The binder covers a mostly helical surface of a dehydrogenase from Oceanospirillaceae, where leucines and aromatic residues lie among acidic side chains and a few arginines. It is a 68-residue minibinder that meets this surface chiefly through its first helix, with help from a loop and its third helix.

Target sequence: MTDFYTYHLNLMKLAYNNLIKQPPFNDPAISADDAEFLEQFEALTKGFEKNETWAYEEGQLILSRLVRAYPHLVHLVARDLFWLFGGDCLHHMADEELERFAELDEARAEAERKGEPFDYLSERTRRFN

Starting binder sequence: SELERRVERAEAILIKEFFGVAYQNGLIPSKEIIEEGFDKVKDIVENAKDFDDLIEKLKELVKKILFQ

Here is the predicted structure of the unmutated complex.
Amino acid sequence: MTDFYTYHLNLMKLAYNNLIKQPPFNDPAISADDAEFLEQFEALTKGFEKNETWAYEEGQLILSRLVRAYPHLVHLVARDLFWLFGGDCLHHMADEELERFAELDEARAEAERKGEPFDYLSERTRRFN
Amino acid sequence: SELERRVERAEAILIKEFFGVAYQNGLIPSKEIIEEGFDKVKDIVENAKDFDDLIEKLKELVKKILFQ
């Protein structure tokens, strides 16, 4: 069973690991701005792991910067993270994606109201098939 | 219709904003509280100037419902 928190933390780690393998991040002469982006992304993962409130606001900014500055790398970041951070990130999501993610979050809330376990990974996988 | 599509999209966004604020404050929004938000979405969609204004209005609606 993979809960909501662990599911998204794993996606952040996966995204970071994929990004560092791509230009411009894999260049030994990486610019200060590009290095700063990677540092912010890594810090975001640590803040989210500690359940720090600032991580949600920072995640919005980081993903907006990804879309603006690194558009050909956006596909390396799961759509789930755009949903997670919300705000302006939602502008880039299709109506069907928004509906499926909203239904998934509502199902999670219903299970929690009933005191029932919710295997977020399994439910997410089933609903996005 | 185009209005129905915009309302459904805004309802999904409202759900996201409810859970964002609620979890940050140690809350689980009840079904009734979410439905109270849905009752206001059409008016917000019809009166929002653009997407940024829509998001701001939805965020304010969530805070009003959760904390009043």

All structures and outcomes here are computed rather than measured, with each mutation's effect inferred from a predicted interface. Every step mutates the binder, starting from the best design so far, and is judged against that design.

## Step 1: E17->F and K31->R

Is E17->F with K31->R a gain, a loss or neutral for binding?

Result: A predicted loss. The binder's E17, in helix 1, only grazes target G87, and its K31, in helix 2, grazes target R113. The variant cannot be placed reliably on the target, and such light contacts do not show which mutation is responsible.

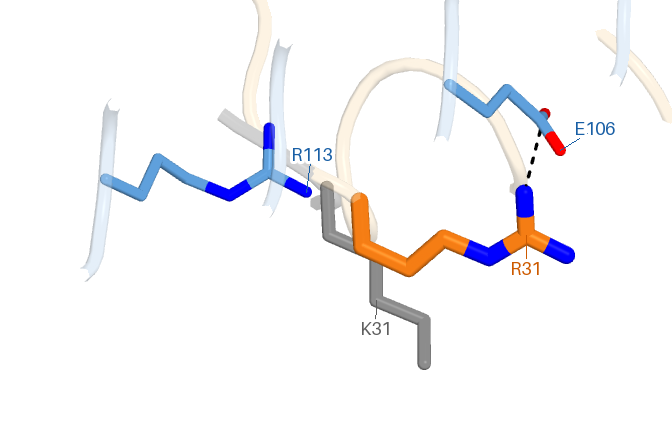
K31->R near target E106 and R113, with the old side chain gray, the new one orange and target residues blue. These views use one predicted model apiece and draw its polar contacts as dashes; a bond that most other predictions lack is treated as absent in the text.

## Step 2: E8->D

How does E8->D compare with the best design so far?

Result: It probably matches it in predicted binding. This helix 1 side chain shortens but keeps its charge, and neither version makes a lasting contact with the target. The mutation is not kept.

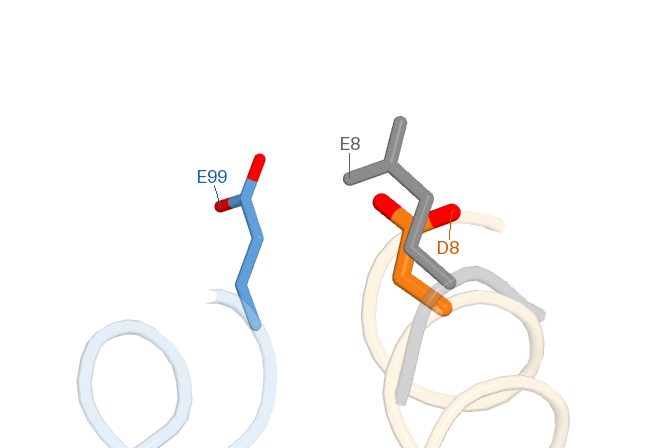
E8->D beside target E99.

## Step 3: F51->Y

Does F51->Y make the binder stick better?

Result: No, predicted binding is worse. In helix 3, the binder's F51 rests against target L90 and H91. Tyrosine adds a hydroxyl that may be hard to accommodate there, though its position is uncertain.

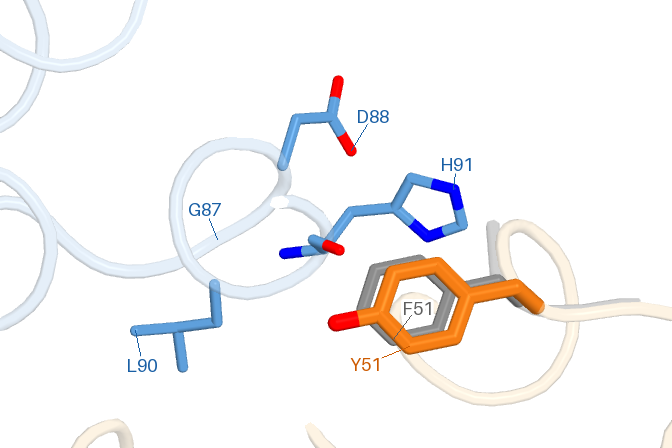
F51->Y with target G87, D88, L90 and H91.

## Step 4: K16->M

What does K16->M do to binding?

Result: Binding is predicted to weaken. From helix 1, the binder's K16 lies against target W83, L84, G86 and L90 and hydrogen bonds to the L84 backbone. Methionine is similarly long but cannot donate that bond, which may be why the variant finds no clear placement.

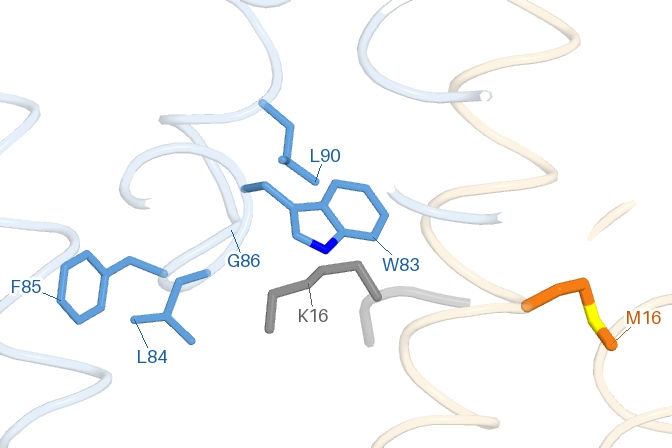
K16->M laid onto the earlier design's pose, near target W83, L84, G86 and L90.

## Step 5: G20->L

Is G20->L enhancing, neutral or detrimental for affinity?

Result: Enhancing, by prediction. The binder's G20 has no stable contact, whereas leucine reaches target Y56, and binder K16 gains a hydrogen bond to the backbone of target W83. Nonpolar packing against the ring plausibly helps, and replacing glycine may also steady helix 1. L20 is carried forward.

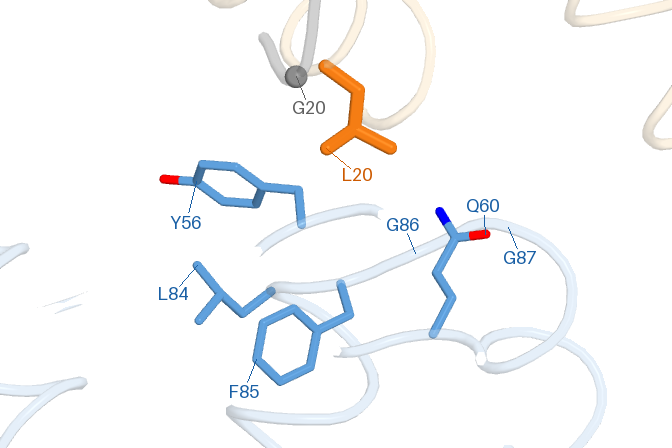
G20->L with target Y56, Q60 and L84 through G87.

## Step 6: A12->I and I34->Y

Does the variant with A12->I and I34->Y hold the target more tightly?

Result: Seemingly not; its predicted grip loosens greatly. The binder's A12, in helix 1, sits against target L98, while its I34, in helix 2, just brushes target R113. Isoleucine branches close to the backbone and may fit awkwardly, but the complex is uncertain and the tyrosine could equally be at fault.

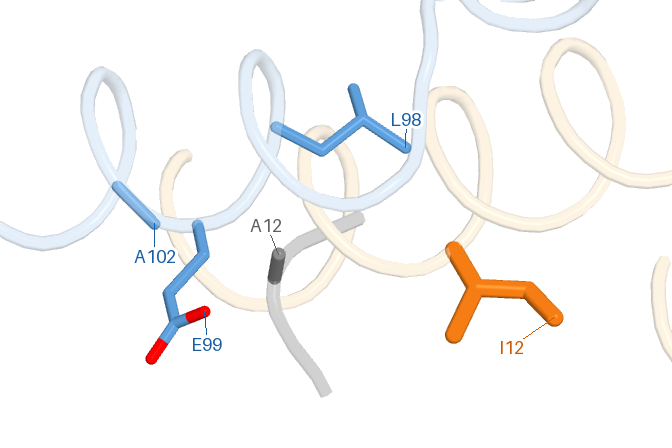
A12->I laid onto the earlier design's pose, near target L98, E99 and A102.

## Step 7: F51->D

Does F51->D count as a gain, a loss or neutral?

Result: A large predicted loss, with no dependable binding arrangement. Aspartate removes the ring that covers target L90 and H91. It also probably adds repulsion, since target D88 already lies close to the binder's D52.

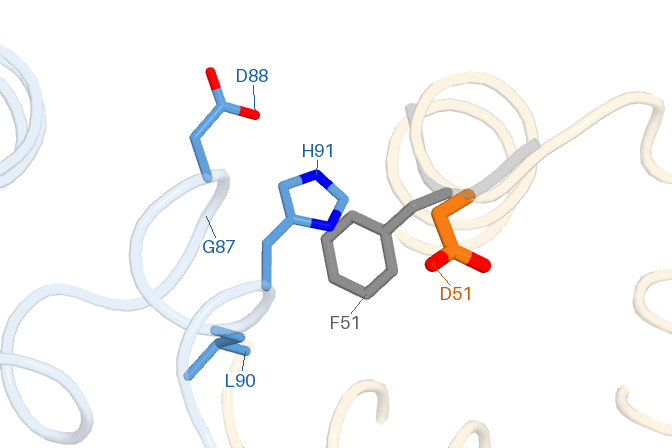
F51->D with target G87, D88, L90 and H91.

## Step 8: I15->E and I34->Q

How does I15->E with I34->Q fare against the best design so far?

Result: It is predicted to underperform. In helix 1, binder I15 touches target A102 and E106, so glutamate could bring like charges together. Binder I34 only skims target R113, but the variant's placement is unclear and neither mutation is tested alone.

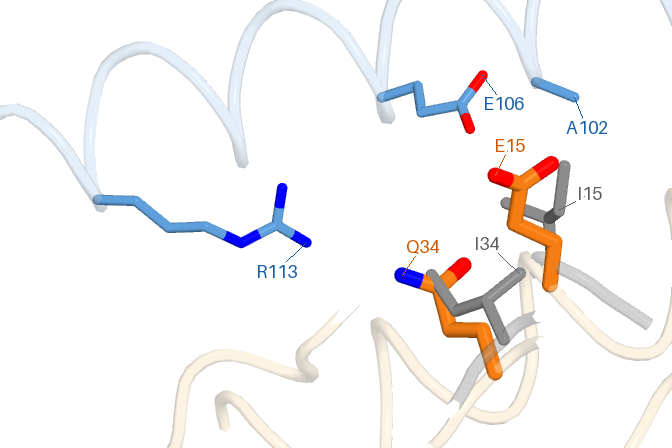
I15->E and I34->Q with target A102, E106 and R113.

## Step 9: F19->R

Does the binder stick better with F19->R?

Result: No, modelled binding is far worse. The binder's F19, in helix 1, lies over target D105 and A109. Despite the acids nearby, the arginine variant has no settled fit, suggesting that a ring suits this spot better than a flexible, charged chain.

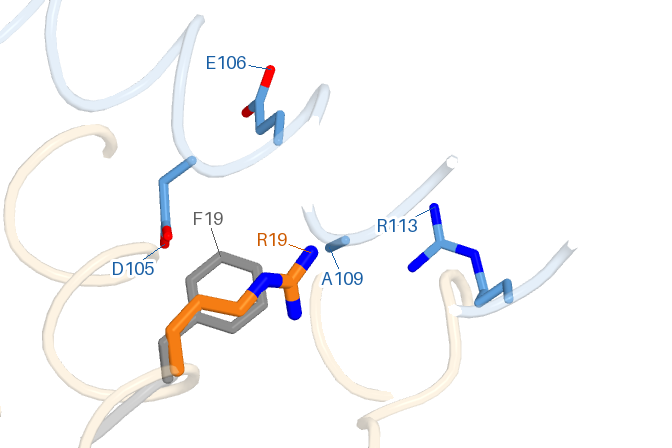
F19->R with target D105, E106, A109 and R113.

## Step 10: R9->L

What consequence does R9->L have for binding?

Result: Predicted binding becomes much weaker. From helix 1, binder R9 hydrogen bonds to the backbone of target L90 and M93, forms a salt bridge with D95, and leans on D95 and L98. Leucine can supply none of the polar interactions, which likely explains the poorly defined complex.

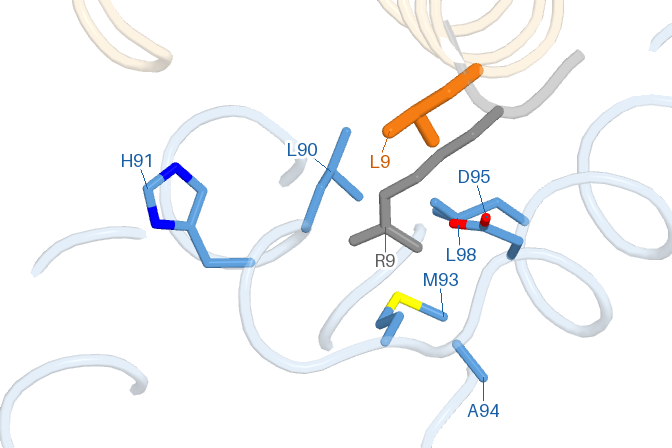
R9->L with target L90, M93, D95 and L98.

## Step 11: A12->M and K31->W

Are A12->M and K31->W together enhancing, neutral or detrimental?

Result: Strongly detrimental to predicted affinity. Both add bulk to the binder, one where A12 meets target L98, the other where K31 lightly touches target E110 and R113. Without a trustworthy arrangement, the contacts cannot assign the loss to either.

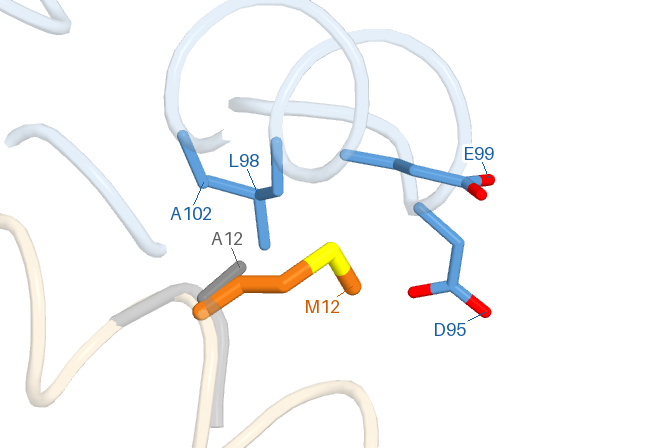
A12->M with target D95, L98, E99 and A102.

## Step 12: K16->E

Does K16->E tighten the binder's hold?

Result: Seemingly not; its modelled hold is far looser, and its position is unresolved. Binder K16 now donates hydrogen bonds to the backbone of target W83 and L84. Glutamate cannot replace them, and would likely be repelled by those carbonyl oxygens and nearby target D105.

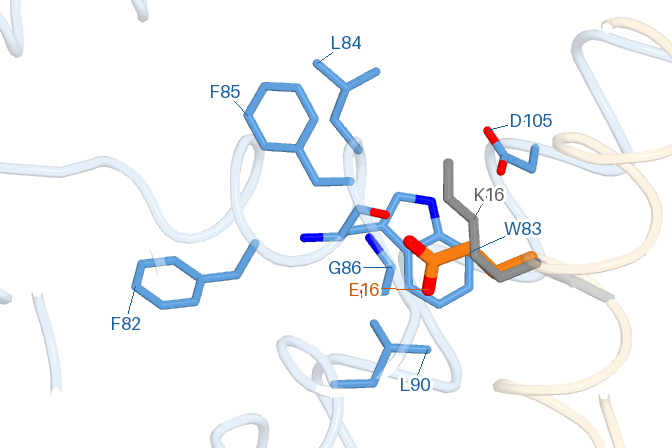
K16->E laid onto the earlier design's pose, near target W83, L84, L90 and D105.

## Step 13: R9->L and P29->Y

Is R9->L with P29->Y a gain, a loss or neutral?

Result: A large predicted loss, leaving the docking uncertain. The binder again gives up R9's bonds to target L90, M93 and D95. Its loop residue P29 bonds to target R113 through the backbone, which tyrosine could in principle preserve. Since R9->L alone is very damaging, little is learned about position 29.

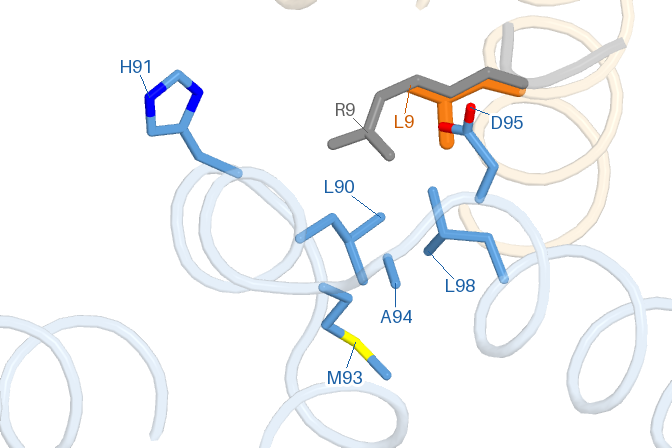
R9->L laid onto the earlier design's pose, near target L90, M93, D95 and L98.

## Step 14: I28->H and S30->Q

How does I28->H with S30->Q measure up to the best design so far?

Result: It falls short in predicted binding. In the binder's loop, I28 rests on target E112 and S30 hardly reaches target R113. The more polar histidine may pack less well, but there is no reliable placement and glutamine may share the blame.

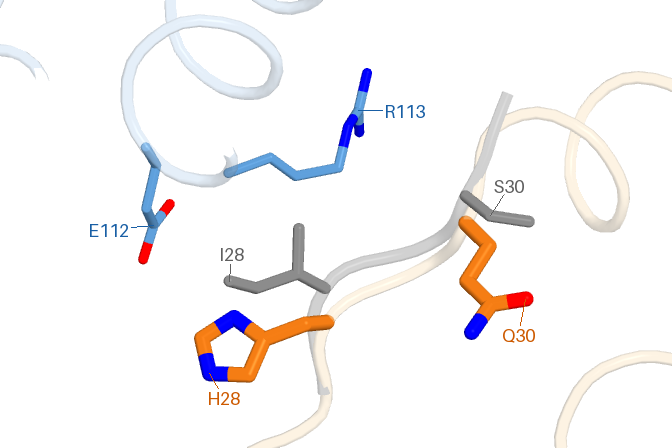
I28->H and S30->Q with target E112 and R113.

## Step 15: L14->F

Does L14->F help the binder stick?

Result: Yes, predicted binding improves. Neither side chain at this helix 1 position consistently touches the target, so contacts do not explain the gain. The ring might improve the binder's internal packing. F14 is carried forward alongside L20.

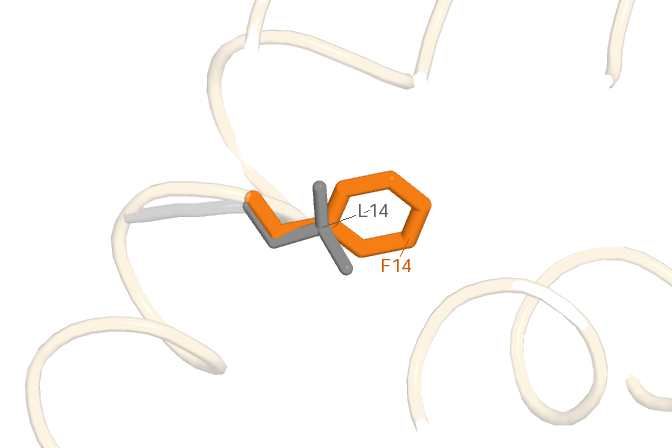
L14->F, with no target residue close enough to be drawn.

## Step 16: A12->L and F19->Y

What happens to binding with A12->L and F19->Y?

Result: It is predicted to become much stronger. Binder L12 keeps alanine's contact with target L98 and extends to E99. Where binder F19 lies against target D105, E106 and A109, Y19 stays on A109 and hydrogen bonds to E106 and R113.

Elsewhere, binder K16 gains a salt bridge with target D105, and binder F51 reaches target D88. Binder R9 loses its packing against target D95, as does binder I15 against target A102 and E106. Broader packing at position 12 and the new hydroxyl may both help, but their shares are unknown. Both mutations are kept.

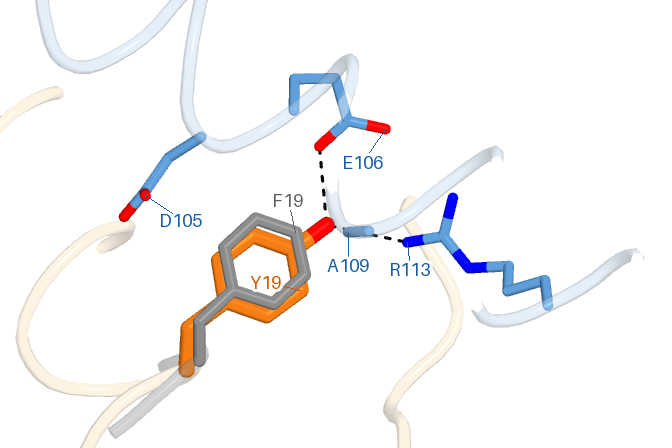
F19->Y with target D105, E106, A109 and R113.

## Step 17: Q24->L

Is the effect of Q24->L on affinity enhancing, neutral or detrimental?

Result: Detrimental, by prediction. In helix 1, binder Q24 now only grazes target T53 and Y56, and leucine settles against both. However, binder K16 loses its contact with target L90 and its salt bridge with target D105, which may outweigh the added packing. Q24 stays.

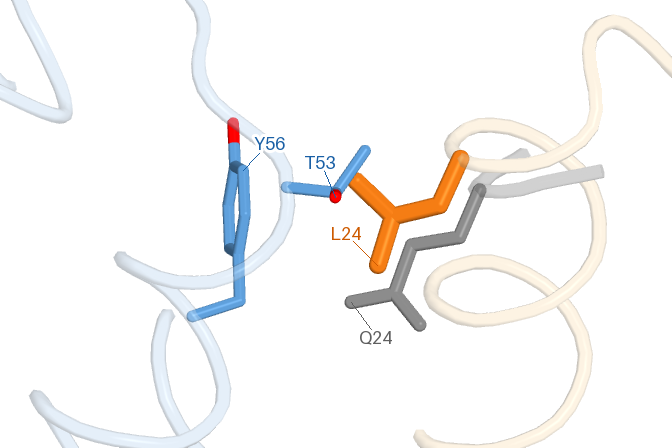
Q24->L with target T53 and Y56.

## The final design

The best design overall carries A12->L, L14->F, F19->Y and G20->L. Its interface is confidently modelled, and it is predicted to bind far better than the start.

Final binder sequence: SELERRVERAELIFIKEFYLVAYQNGLIPSKEIIEEGFDKVKDIVENAKDFDDLIEKLKELVKKILFQ

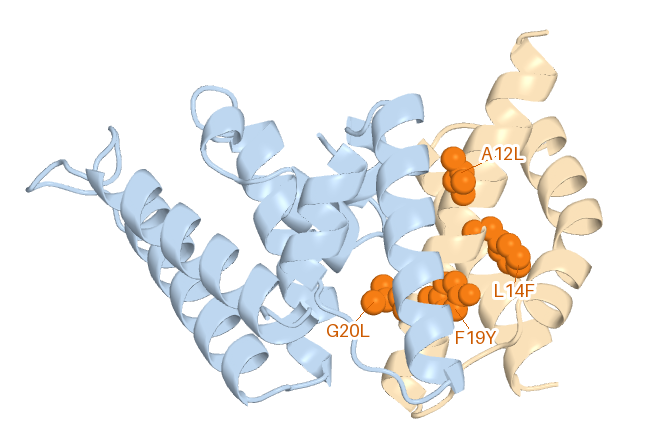
The whole final complex, target pale blue and binder pale orange, with side chains that differ from the start as orange spheres.

## What does this target want from a binder?

The predictions favor two positive anchors on binder helix 1, each combining hydrogen bonds to the target's backbone with a salt bridge. R9 engages target L90, M93 and D95, while K16 engages target W83, L84 and D105.

Around these, they favor binder L20 against target Y56 and binder F51 against target L90 and H91. Binder L12 and Y19 are favored as a pair, with leucine on target L98 and E99 and tyrosine bonding to target E106 and R113. Binder F14 helps without lasting target contact.

They disfavor removing either anchor's charge, replacing the ring at binder position 19 with arginine, or putting a hydroxyl or acid at position 51. Binder I15 and I28 are reasonable to retain, though that evidence comes only from paired mutations. Extra nonpolar contact, as with L24, is best avoided when it disturbs an anchor.